User: The target is CyaY, an iron-sulfur cluster assembly protein from Thioalkalivibrio sulfidiphilus. The site covers several beta strands and their neighbouring loops, and the binder is an antibody Fv.

Target sequence: MADISFSLHAEQTLESLLERMSEFDALADLDMDIIDGVLTLEFDDGGKLILNRQEAASQIWLASPEGPAHFGYDADRDAWLNDRTGESLTDTLNRVLSAGCGETIRL

Starting antibody: VH: QVQLQQSGPRLVRPSQTLSLTCAISGDSITNQYVAWSWIRQSPSRGLEWLGRTYYMVEFWNEYAVSVKSRITVNPDTSRNQFTLQLNSVTPEDTALYYCARHNTEGKTEYIDYWGQGTLVTVSS VL: QSALTQPASVSGSPGQSITISCTGTSSDVRIIDYVTWYQQHPDKAPKVLLYYVNTRASGVSSRFSGSKSGNTASLTISGLQAEDQADYHCSSDLGNGGFVFGGGTKLTVL

Modelled complex:
């Protein structure tokens, strides 16, 4: 068994997030997809959320109405954490998605 | 080898729009590891970051709270340049204006290239 | 008020070491963790010296060093030389795409 590379781990994370987001009725009808390894979502009001991999930094980068955020993987917490605030990617997405669709989202 | 060349008028009347252009050579405005900023400098207030544009699948903007209601930064991919528009200027907007490249690749962002500077006077 | 405070001026003699401070004034104590220092000679654009508190930019002399303690970042210039006479600015990114500069410090070499 080989160790999981950053690229594979980040790709799996984005795929998992898309699947989990698709399980919510509030999100399922939105324009969301992964194209060329980039997860994009457009809210009804025109706001957008983009998750991309940044191989050189070994991070997942988010652009959203809250501004940019960069997440590195922390093995001890088994979570992608904001490199400035320590907030998890999941908690960040819950807040951004809830604000964007007007309903509580808990991934 | 990255160079930022500024252009635009040096005198602007109060209540008009200040408009400056920054042409980029040696790099692309769509480089995802950098952001493209406008910064100004005055004797009374020192250096002030005004705003920036950056590319992540599409262009995004961030603006300083102090000018947010009056500022627009527009990228132009066909000309590899970006512009500053600052509306409703007053004499307090008189400053030396710089465009700049922010390196965003690491944990901290910093300006690694500056334009030559354009002194803009706002006076009637 | 700026979120970063610098002394207006400092002075030193050739060969001395001097330190310029940059102190955070916001409740976000992590603003100091991301301090960058710029040198600006008269009529020139600023030039980066150090980023991430203590990492020297390419081509910058080892006479320039950075440190932090508590809510203060410091730039130290050892072996002071006449060409070190300039303005020095600290800055920090705010973590949301925004940036702030300190008020600047004029260094005079006597």
């Amino acid at each position: 068994m080989a160790d999981i590379s950053f690229s594979l781990h980040a790709e799996q994370t984005l795929e998992s997030l898309l699947e989990r987001m698709s399980e919510f009725d509030a999100l399922a009808d939105l324009d969301m997809d992964i194209i060329d390894g980039v997860l994009t979502l457009e809210f009804d009001d025109g706001g957008k959320l983009i998750l991309n991999r940044q191989e050189a930094a070994s991070q997942i980068w988010l652009a959203s109405p809250e501004g940019p955020a960069h997440f590195g993987y922390d093995a001890d917490r088994d979570a992608w954490l904001n490199d400035r605030t320590g907030e998890s990617l999941t908690d960040t997405l819950n807040r951004v998605l809830s604000a964007g669709c007007g309903e509580t989202i808990r991934l | 080898q990255v160079q930022l060349q500024q252009s635009g008028p040096r005198l602007v009347r109060p209540s008009q729009t200040l408009s400056l252009t920054c042409a980029i050579s040696g790099d692309s405005i769509t480089n995802q590891y950098v952001a493209w900023s406008w910064i100004r400098q005055s004797p009374s207030r020192g250096l002030e970051w005004l705003g920036r544009t950056y590319y992540m699948v599409e262009f995004w903007n961030e603006y300083a709270v102090s000018v947010k209601s009056r500022i627009t930064v527009n990228p132009d991919t066909s000309r590899n340049q970006f512009t500053l528009q600052l509306n409703s200027v007053t004499p307090e907007d008189t400053a030396l204006y710089y465009c700049a490249r922010h390196n965003t690749e690491g944990k901290t962002e910093y300006i690694d290239y500056w334009g030559q500077g354009t002194l803009v006077t706002v006076s009637s | 008020q700026s979120a970063l405070t610098q002394p207006a001026s400092v002075s030193g003699s050739p060969g001395q070491s001097i330190t310029i401070s940059c102190t955070g004034t916001s409740s976000d104590v992590r603003i100091i963790d991301y301090v960058t220092w710029y040198q600006q000679h008269p009529d020139k654009a600023p030039k980066v010296l150090l980023y991430y508190v203590n990492t020297r930019a390419s081509g910058v002399s080892s006479r320039f060093s950075g440190s932090k303690s508590g809510n203060t970042a410091s730039l130290t210039i050892s072996g002071l030389q006449a060409e070190d006479q300039a303005d020095y600015h600290c800055s920090s990114d705010l973590g949301n795409g925004g940036f702030v500069f300190g008020g600047g410090t004029k260094l005079t070499v006597l």

How do they meet?

Advisor: Every structure and binding outcome here is a computational prediction, and none comes from an assay. Numbering runs sequentially along each chain, without an antibody scheme.

Heavy-chain CDR-H2 covers the strands. Its Met56 lies against target Ile50, Asn52, Trp61, Leu62 and Ala63, its Trp60 against target Lys48, Ile50, Ala63 and Ser64, and its Glu58 forms a salt bridge with target Lys48. Light-chain Arg30, Tyr34 and Asp93 gather around target Arg84. This antibody is the current lead.

User: Is the mutant with heavy-chain Glu58 to Gln and light-chain Gly95 to Ile worse at binding than the current lead?

Advisor: No, it is predicted to be equivalent, and the lead stays. Neutral heavy-chain Gln58 gives up the salt bridge to target Lys48 and rests against target Ile50. Light-chain Ile95 grazes target Thr85, where glycine grazed target Pro68 and Arg84. A new salt bridge from heavy-chain Glu109 to target Arg84 may offset the lost one.

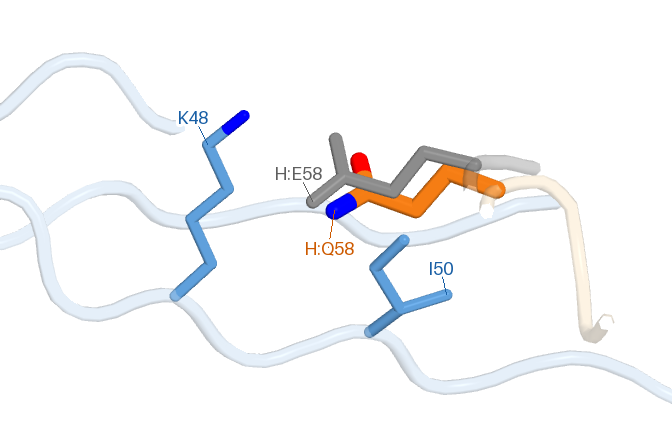
Heavy-chain Glu58 to Gln near target Lys48 and Ile50, with the old side chain gray, the new one orange and target residues blue. Only one of the repeated predictions is pictured each time, with dashes for its possible hydrogen bonds; the text counts only contacts that most of the models share.

User: Claim: the heavy-chain Met56 to Phe mutant is a better binder than the current lead. Agree or disagree?

Advisor: Agree, it is predicted to bind better and becomes the lead. Phenylalanine touches the same target residues as methionine: Ile50, Asn52, Trp61, Leu62 and Ala63. A rigid aromatic ring probably fills this largely hydrophobic patch better than a flexible chain. Light-chain Tyr34 also gains a hydrogen bond to the backbone of target Arg84.

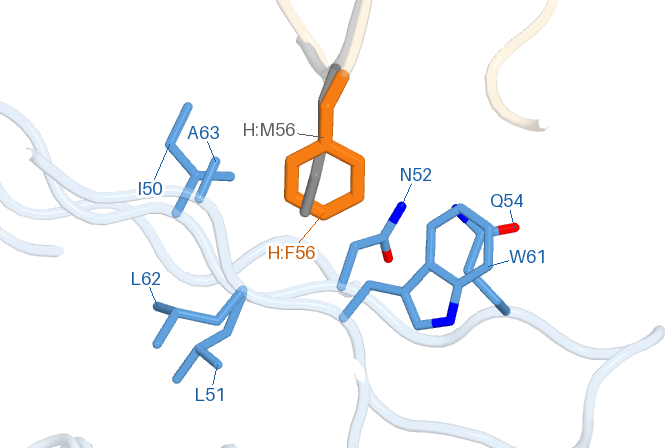
Heavy-chain Met56 to Phe among target residues including Ile50, Asn52, Trp61, Leu62 and Ala63.

User: Claim: the light-chain Leu94 to Thr mutant and the current lead bind about equally. True or false?

Advisor: False; modelled binding is worse, so leucine stays. It brushes target Arg84, while threonine makes no lasting contact. Heavy-chain Glu58 loses its packing against target Lys48, and a backbone hydrogen bond to target Arg84 shifts from heavy-chain Lys107 to Thr104, so the cost may be indirect.

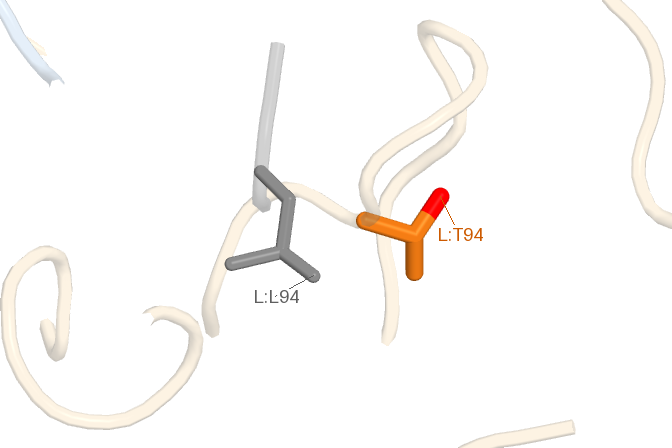
Light-chain Leu94 to Thr, with the old binder laid onto the new pose.

User: Is binding enhanced by light-chain Tyr34 to Phe together with light-chain Asn96 to Gly?

Advisor: No, predicted binding is essentially unaltered, and the lead stands. Light-chain Phe34 still lies against target Arg84 but, lacking the hydroxyl, loses the hydrogen bond to its backbone. That bond appears dispensable here. Light-chain Gly96 skims target Glu66, as asparagine does, and also target Gly67.

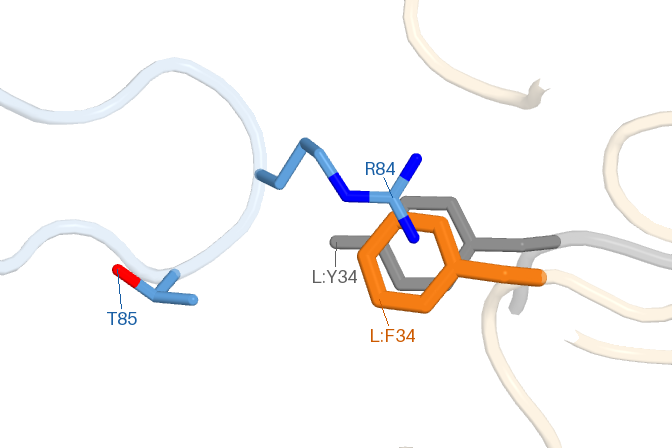
Light-chain Tyr34 to Phe beside target Arg84 and Thr85.

User: Is the mutant combining heavy-chain Ile29 to Val, heavy-chain Trp60 to Phe and light-chain Arg30 to Val worse than the current lead?

Advisor: Yes, it is predicted to be far worse and is dropped. Heavy-chain Phe60 keeps target Ile50 and Ala63 but no longer reaches Lys48 or Ser64. Light-chain Val30 loses arginine's faint touch on target Thr85, and heavy-chain position 29 has no steady contact either way. The smaller ring is a plausible cause, though this combination cannot isolate it.

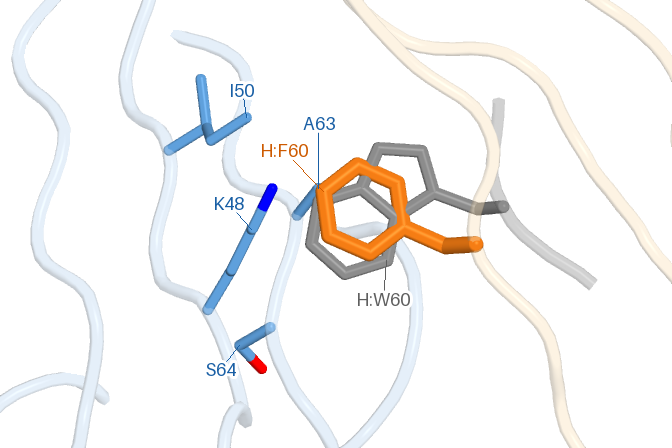
Heavy-chain Trp60 to Phe with target Lys48, Ile50, Ala63 and Ser64.

User: Claim: heavy-chain His102 to Gln, heavy-chain Glu105 to Trp and light-chain Tyr34 to Phe together make a better binder. Agree or disagree?

Advisor: Agree, computed binding is better, and all three mutations carry forward. Heavy-chain Glu105 has no stable partner, whereas tryptophan settles against target Ala56, Ala57 and Trp61, a nonpolar surface suited to a broad ring. Heavy-chain position 102 stays out of contact, and light-chain Phe34 again keeps its packing on target Arg84 without the hydrogen bond. The tryptophan is the most visible change, but the gain belongs to the set.

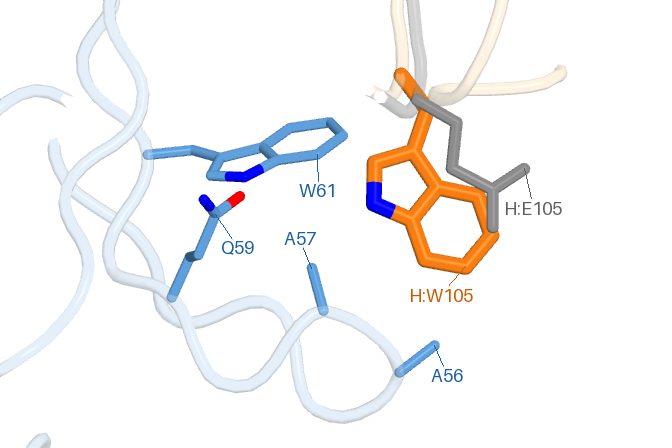
Heavy-chain Glu105 to Trp with target Ala56, Ala57, Gln59 and Trp61.

User: Claim: the heavy-chain Trp60 to Ile mutant and the current lead bind about equally. True or false?

Advisor: False; the mutant is expected to bind worse and is not kept. Tryptophan spans target Lys48, Ile50, Ala63 and Ser64, while isoleucine only just reaches Ile50 and Ala63. Hydrophobic character alone seems insufficient to replace the wide, flat indole.

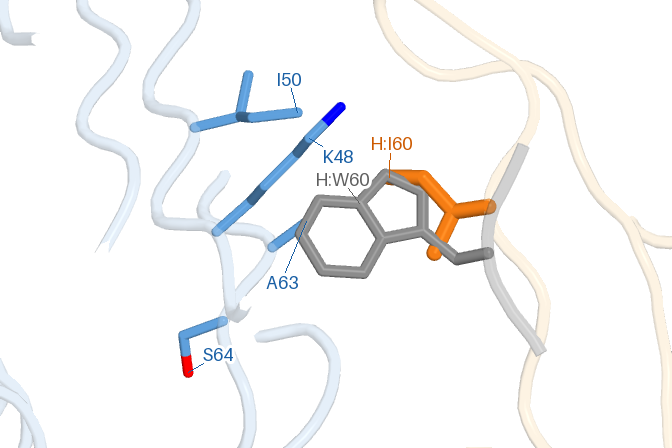
Heavy-chain Trp60 to Ile with target Lys48, Ile50, Ala63 and Ser64.

User: Is binding enhanced by heavy-chain Glu58 to Gln alone?

Advisor: No, it is essentially unaltered in the prediction, so glutamate stays. Glutamine keeps the packing against target Lys48 and Ile50 and replaces the salt bridge with a hydrogen bond to that lysine. A polar partner of similar length apparently serves as well as a charged one.

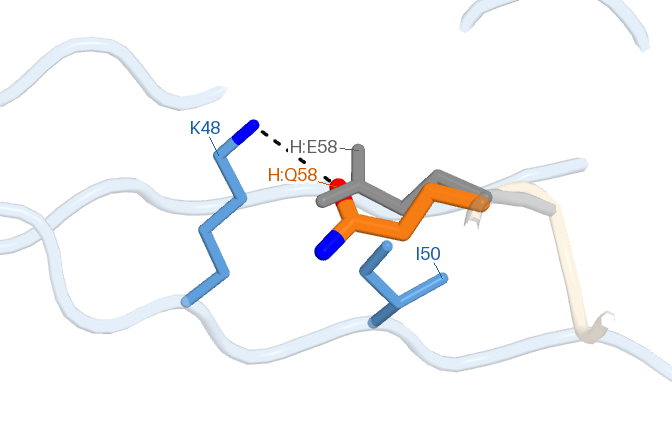
Heavy-chain Glu58 to Gln beside target Lys48 and Ile50.

User: Is the mutant with heavy-chain Thr30 to Ser, Trp105 to Gly and Tyr110 to Leu worse at binding?

Advisor: No, it is computed to be equivalent, and the lead is unchanged. Heavy-chain Gly105 gives up tryptophan's contacts with target Ala56, Ala57 and Trp61, while heavy-chain positions 30 and 110 have no steady contact before or after. Light-chain Arg30 gains packing and a hydrogen bond with target Thr85, which might compensate. This cautions against treating heavy-chain Trp105 as essential.

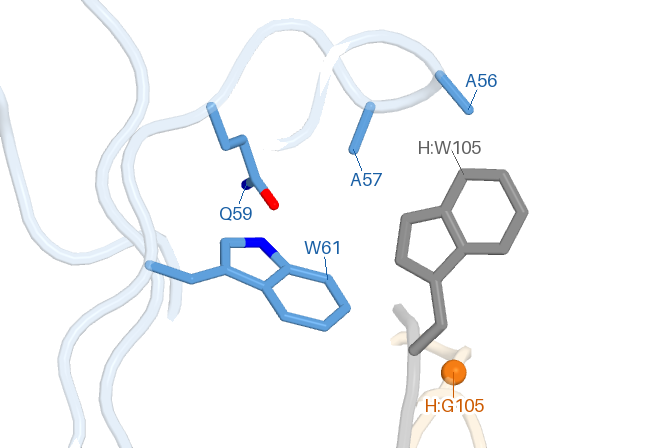
Heavy-chain Trp105 to Gly with target Ala56, Ala57, Gln59 and Trp61.

User: Claim: the heavy-chain Gln32 to Leu mutant binds better than the current lead. Agree or disagree?

Advisor: Disagree; it is predicted to bind worse, so glutamine remains. Both side chains merely graze target Gln54 and Trp61. Leucine may be poorly suited to a partly exposed edge, but the contacts do not explain the decline.

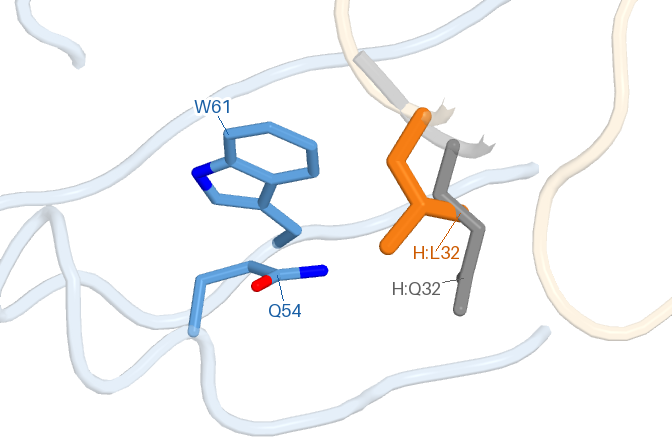
Heavy-chain Gln32 to Leu near target Gln54 and Trp61.

User: Claim: the mutant with heavy-chain Tyr33 to Trp and Trp60 to Gln binds about as well as the current lead. True or false?

Advisor: True, the predictions are about equal, and neither mutation is kept. Heavy-chain Gln60 retains only target Ala63 from tryptophan's footprint. Meanwhile heavy-chain Trp33 extends beyond tyrosine's contact with target Trp61 to Gln54, Ala56 and Ala57. Added coverage at one end of the site may balance the loss at the other.

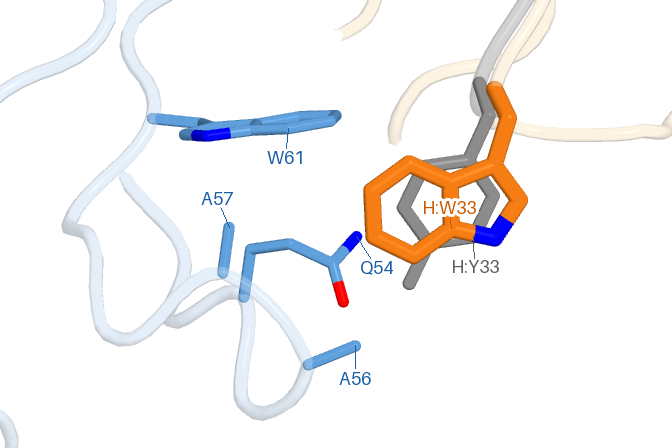
Heavy-chain Tyr33 to Trp with target Gln54, Ala56, Ala57 and Trp61.

User: Is binding enhanced by heavy-chain Trp60 to Phe alone?

Advisor: No, predicted binding is greatly diminished, and tryptophan stays. Phenylalanine holds target Ile50 and Ala63 but loses Lys48 and Ser64, and heavy-chain Phe56 slips off target Leu62. In this lead, the indole's reach appears important. Lost contacts do not explain why phenylalanine fares worse than isoleucine, which touches even less.

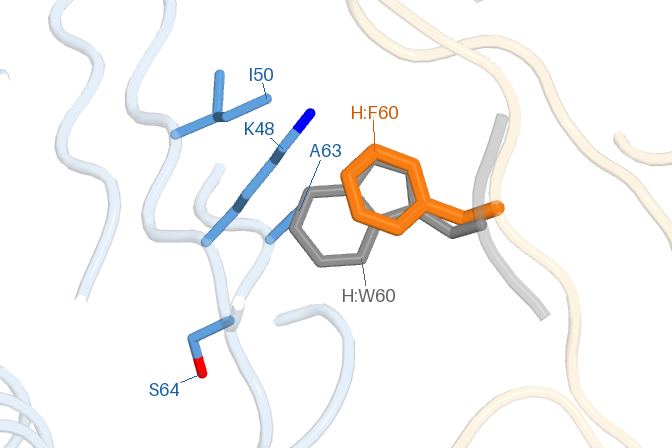
Heavy-chain Trp60 to Phe beside target Lys48, Ile50, Ala63 and Ser64.

User: Is the mutant with light-chain Ile31 to Ser and Asn96 to Gly worse than the current lead?

Advisor: No, it is predicted to be better, and both mutations join the lead. Light-chain position 31 has no steady contact either way, and light-chain Gly96 lightly touches target Pro68 and Arg84, which asparagine does not. The clearer changes are in heavy-chain CDR-H3: the backbones of its Thr104 and Gly106 gain hydrogen bonds to target Arg84, and its Trp105 gains one to target Gln59. Smaller residues may let the loops settle differently, though neither mutation can take sole credit.

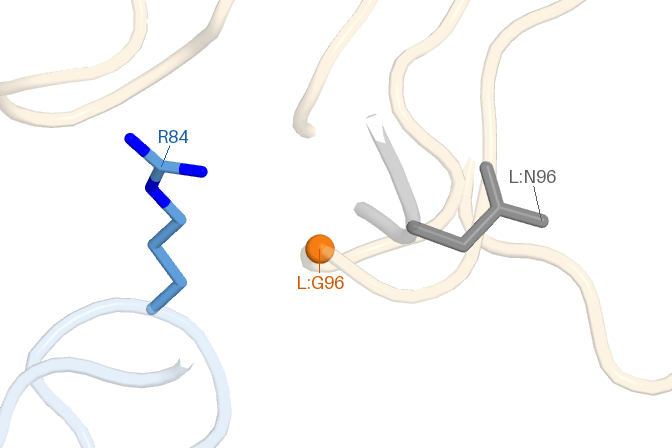
Light-chain Asn96 to Gly near target Arg84.

User: Claim: heavy-chain Ile29 to Val with Asp112 to Gly gives a better binder. Agree or disagree?

Advisor: Disagree; modelled binding is worse, and the pair is dropped. Neither position steadily touches the target, before or after. Light-chain Arg30 comes close to target Arg84, bringing positive charges together, while light-chain Gly97 gains a backbone hydrogen bond with target Glu66. These mixed changes leave the cause unclear.

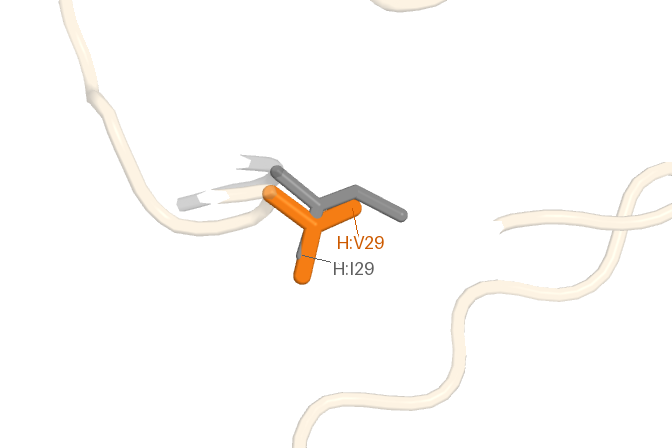
A close-up of heavy-chain Ile29 to Val.

User: Claim: the mutant with heavy-chain Ile29 to Val, Phe59 to Trp and Asp112 to Gly matches the current lead in binding. True or false?

Advisor: False; it is expected to bind worse, so the lead holds. None of these positions has a lasting target contact in either form. The backbone hydrogen bonds from heavy-chain Thr104 and Gly106 to target Arg84 disappear, and heavy-chain Lys107 bonds to target Asp83 and Arg84 instead. This suggests a less favorable arrangement of CDR-H3.

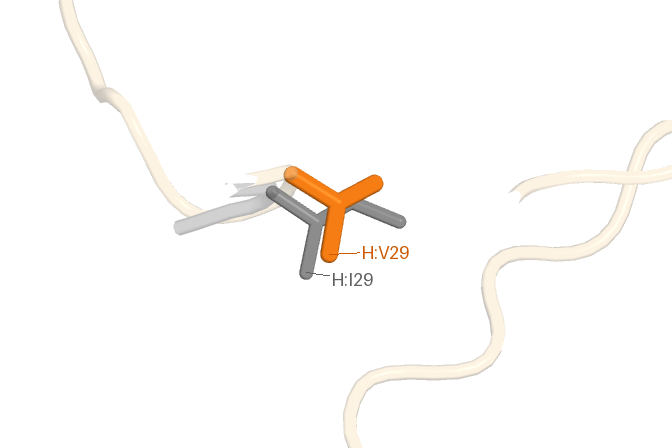
The site of heavy-chain Ile29 to Val.

User: Is binding enhanced by heavy-chain Phe56 to Gln together with Trp60 to Phe?

Advisor: No, computed binding is essentially unaltered, and the lead stays. Heavy-chain Phe60 again loses target Lys48 and Ser64. Heavy-chain Gln56 covers less than phenylalanine, keeping target Trp61 and Ala63, but adds hydrogen bonds to target Asn52 and the Trp61 backbone. Those bonds may offset an otherwise costly mutation, although the lead has also changed since heavy-chain Phe60 last appeared.

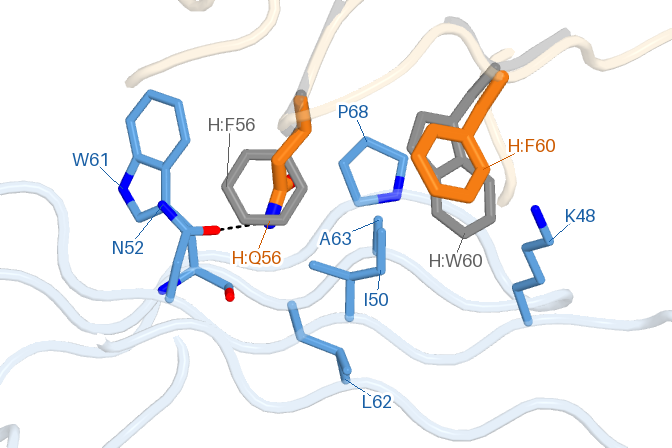
Heavy-chain Phe56 to Gln and Trp60 to Phe, with target residues including Lys48, Ile50, Asn52, Trp61 and Ala63.

User: Is the mutant with only heavy-chain Ile29 to Val worse at binding?

Advisor: No, it is predicted to be equivalent, and isoleucine stays. Neither residue holds a target contact, although heavy-chain Gln32 gains packing against target Trp61 as heavy-chain Trp105 loses it. Trimming this side chain seems harmless alone, so the earlier losses probably involve its companion mutations.

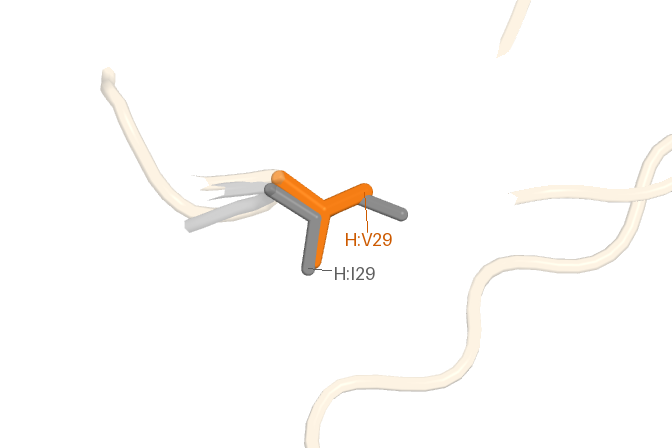
Heavy-chain Ile29 to Val in close-up.

User: Claim: heavy-chain Thr108 to Asp, heavy-chain Asp112 to Gly and light-chain Gly98 to Arg together bind better than the current lead. Agree or disagree?

Advisor: Disagree; predicted binding is about equal, and none is kept. Heavy-chain Thr108 brushes target Arg84, but aspartate forms no steady contact despite its complementary charge. The other two positions stay off the target. Heavy-chain Glu62 gains a hydrogen bond to the backbone of target Gly67, though the contacts do not establish why heavy-chain Gly112 is tolerated here.

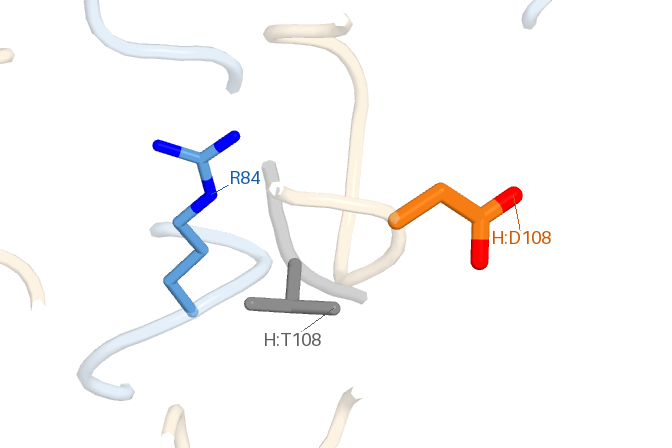
Heavy-chain Thr108 to Asp near target Arg84.

User: Which design is best overall?

Advisor: It carries heavy-chain Met56 to Phe, His102 to Gln and Glu105 to Trp, with light-chain Ile31 to Ser, Tyr34 to Phe and Asn96 to Gly. It is predicted to bind far better than the start, with a confidently modelled interface.

Final antibody: VH: QVQLQQSGPRLVRPSQTLSLTCAISGDSITNQYVAWSWIRQSPSRGLEWLGRTYYFVEFWNEYAVSVKSRITVNPDTSRNQFTLQLNSVTPEDTALYYCARQNTWGKTEYIDYWGQGTLVTVSS VL: QSALTQPASVSGSPGQSITISCTGTSSDVRSIDFVTWYQQHPDKAPKVLLYYVNTRASGVSSRFSGSKSGNTASLTISGLQAEDQADYHCSSDLGGGGFVFGGGTKLTVL

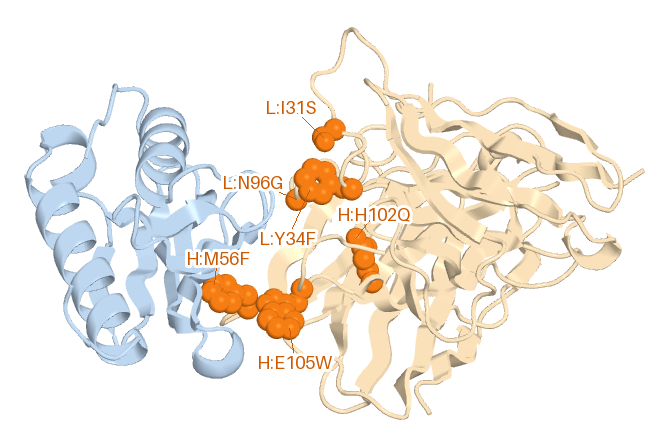
The whole final complex, with the target pale blue, the binder pale orange and side chains that differ from the start as orange spheres.

User: What does this target want from a binder?

Advisor: The predictions favor broad aromatic side chains across the strands: heavy-chain Phe56 over target Ile50, Trp61 and Ala63, and heavy-chain Trp60 reaching target Lys48 and Ser64. Glutamine at either position breaks even, but appears only alongside another mutation. Heavy-chain position 58 accepts glutamate or glutamine beside target Lys48. Heavy-chain Tyr33 and Trp105 add aromatic cover around target Trp61, although the latter seems replaceable.

Around target Arg84, the predictions favor acidic partners, heavy-chain Glu109 and light-chain Asp93, plus backbone hydrogen bonds from heavy-chain Thr104 and Gly106, which accompany small residues at light-chain positions 31 and 96.

They disfavor shrinking heavy-chain Trp60 on its own, leucine at heavy-chain position 32 and threonine at light-chain position 94. Combinations containing heavy-chain Asp112 to Gly also call for caution, since even mutations away from the interface can weaken predicted binding.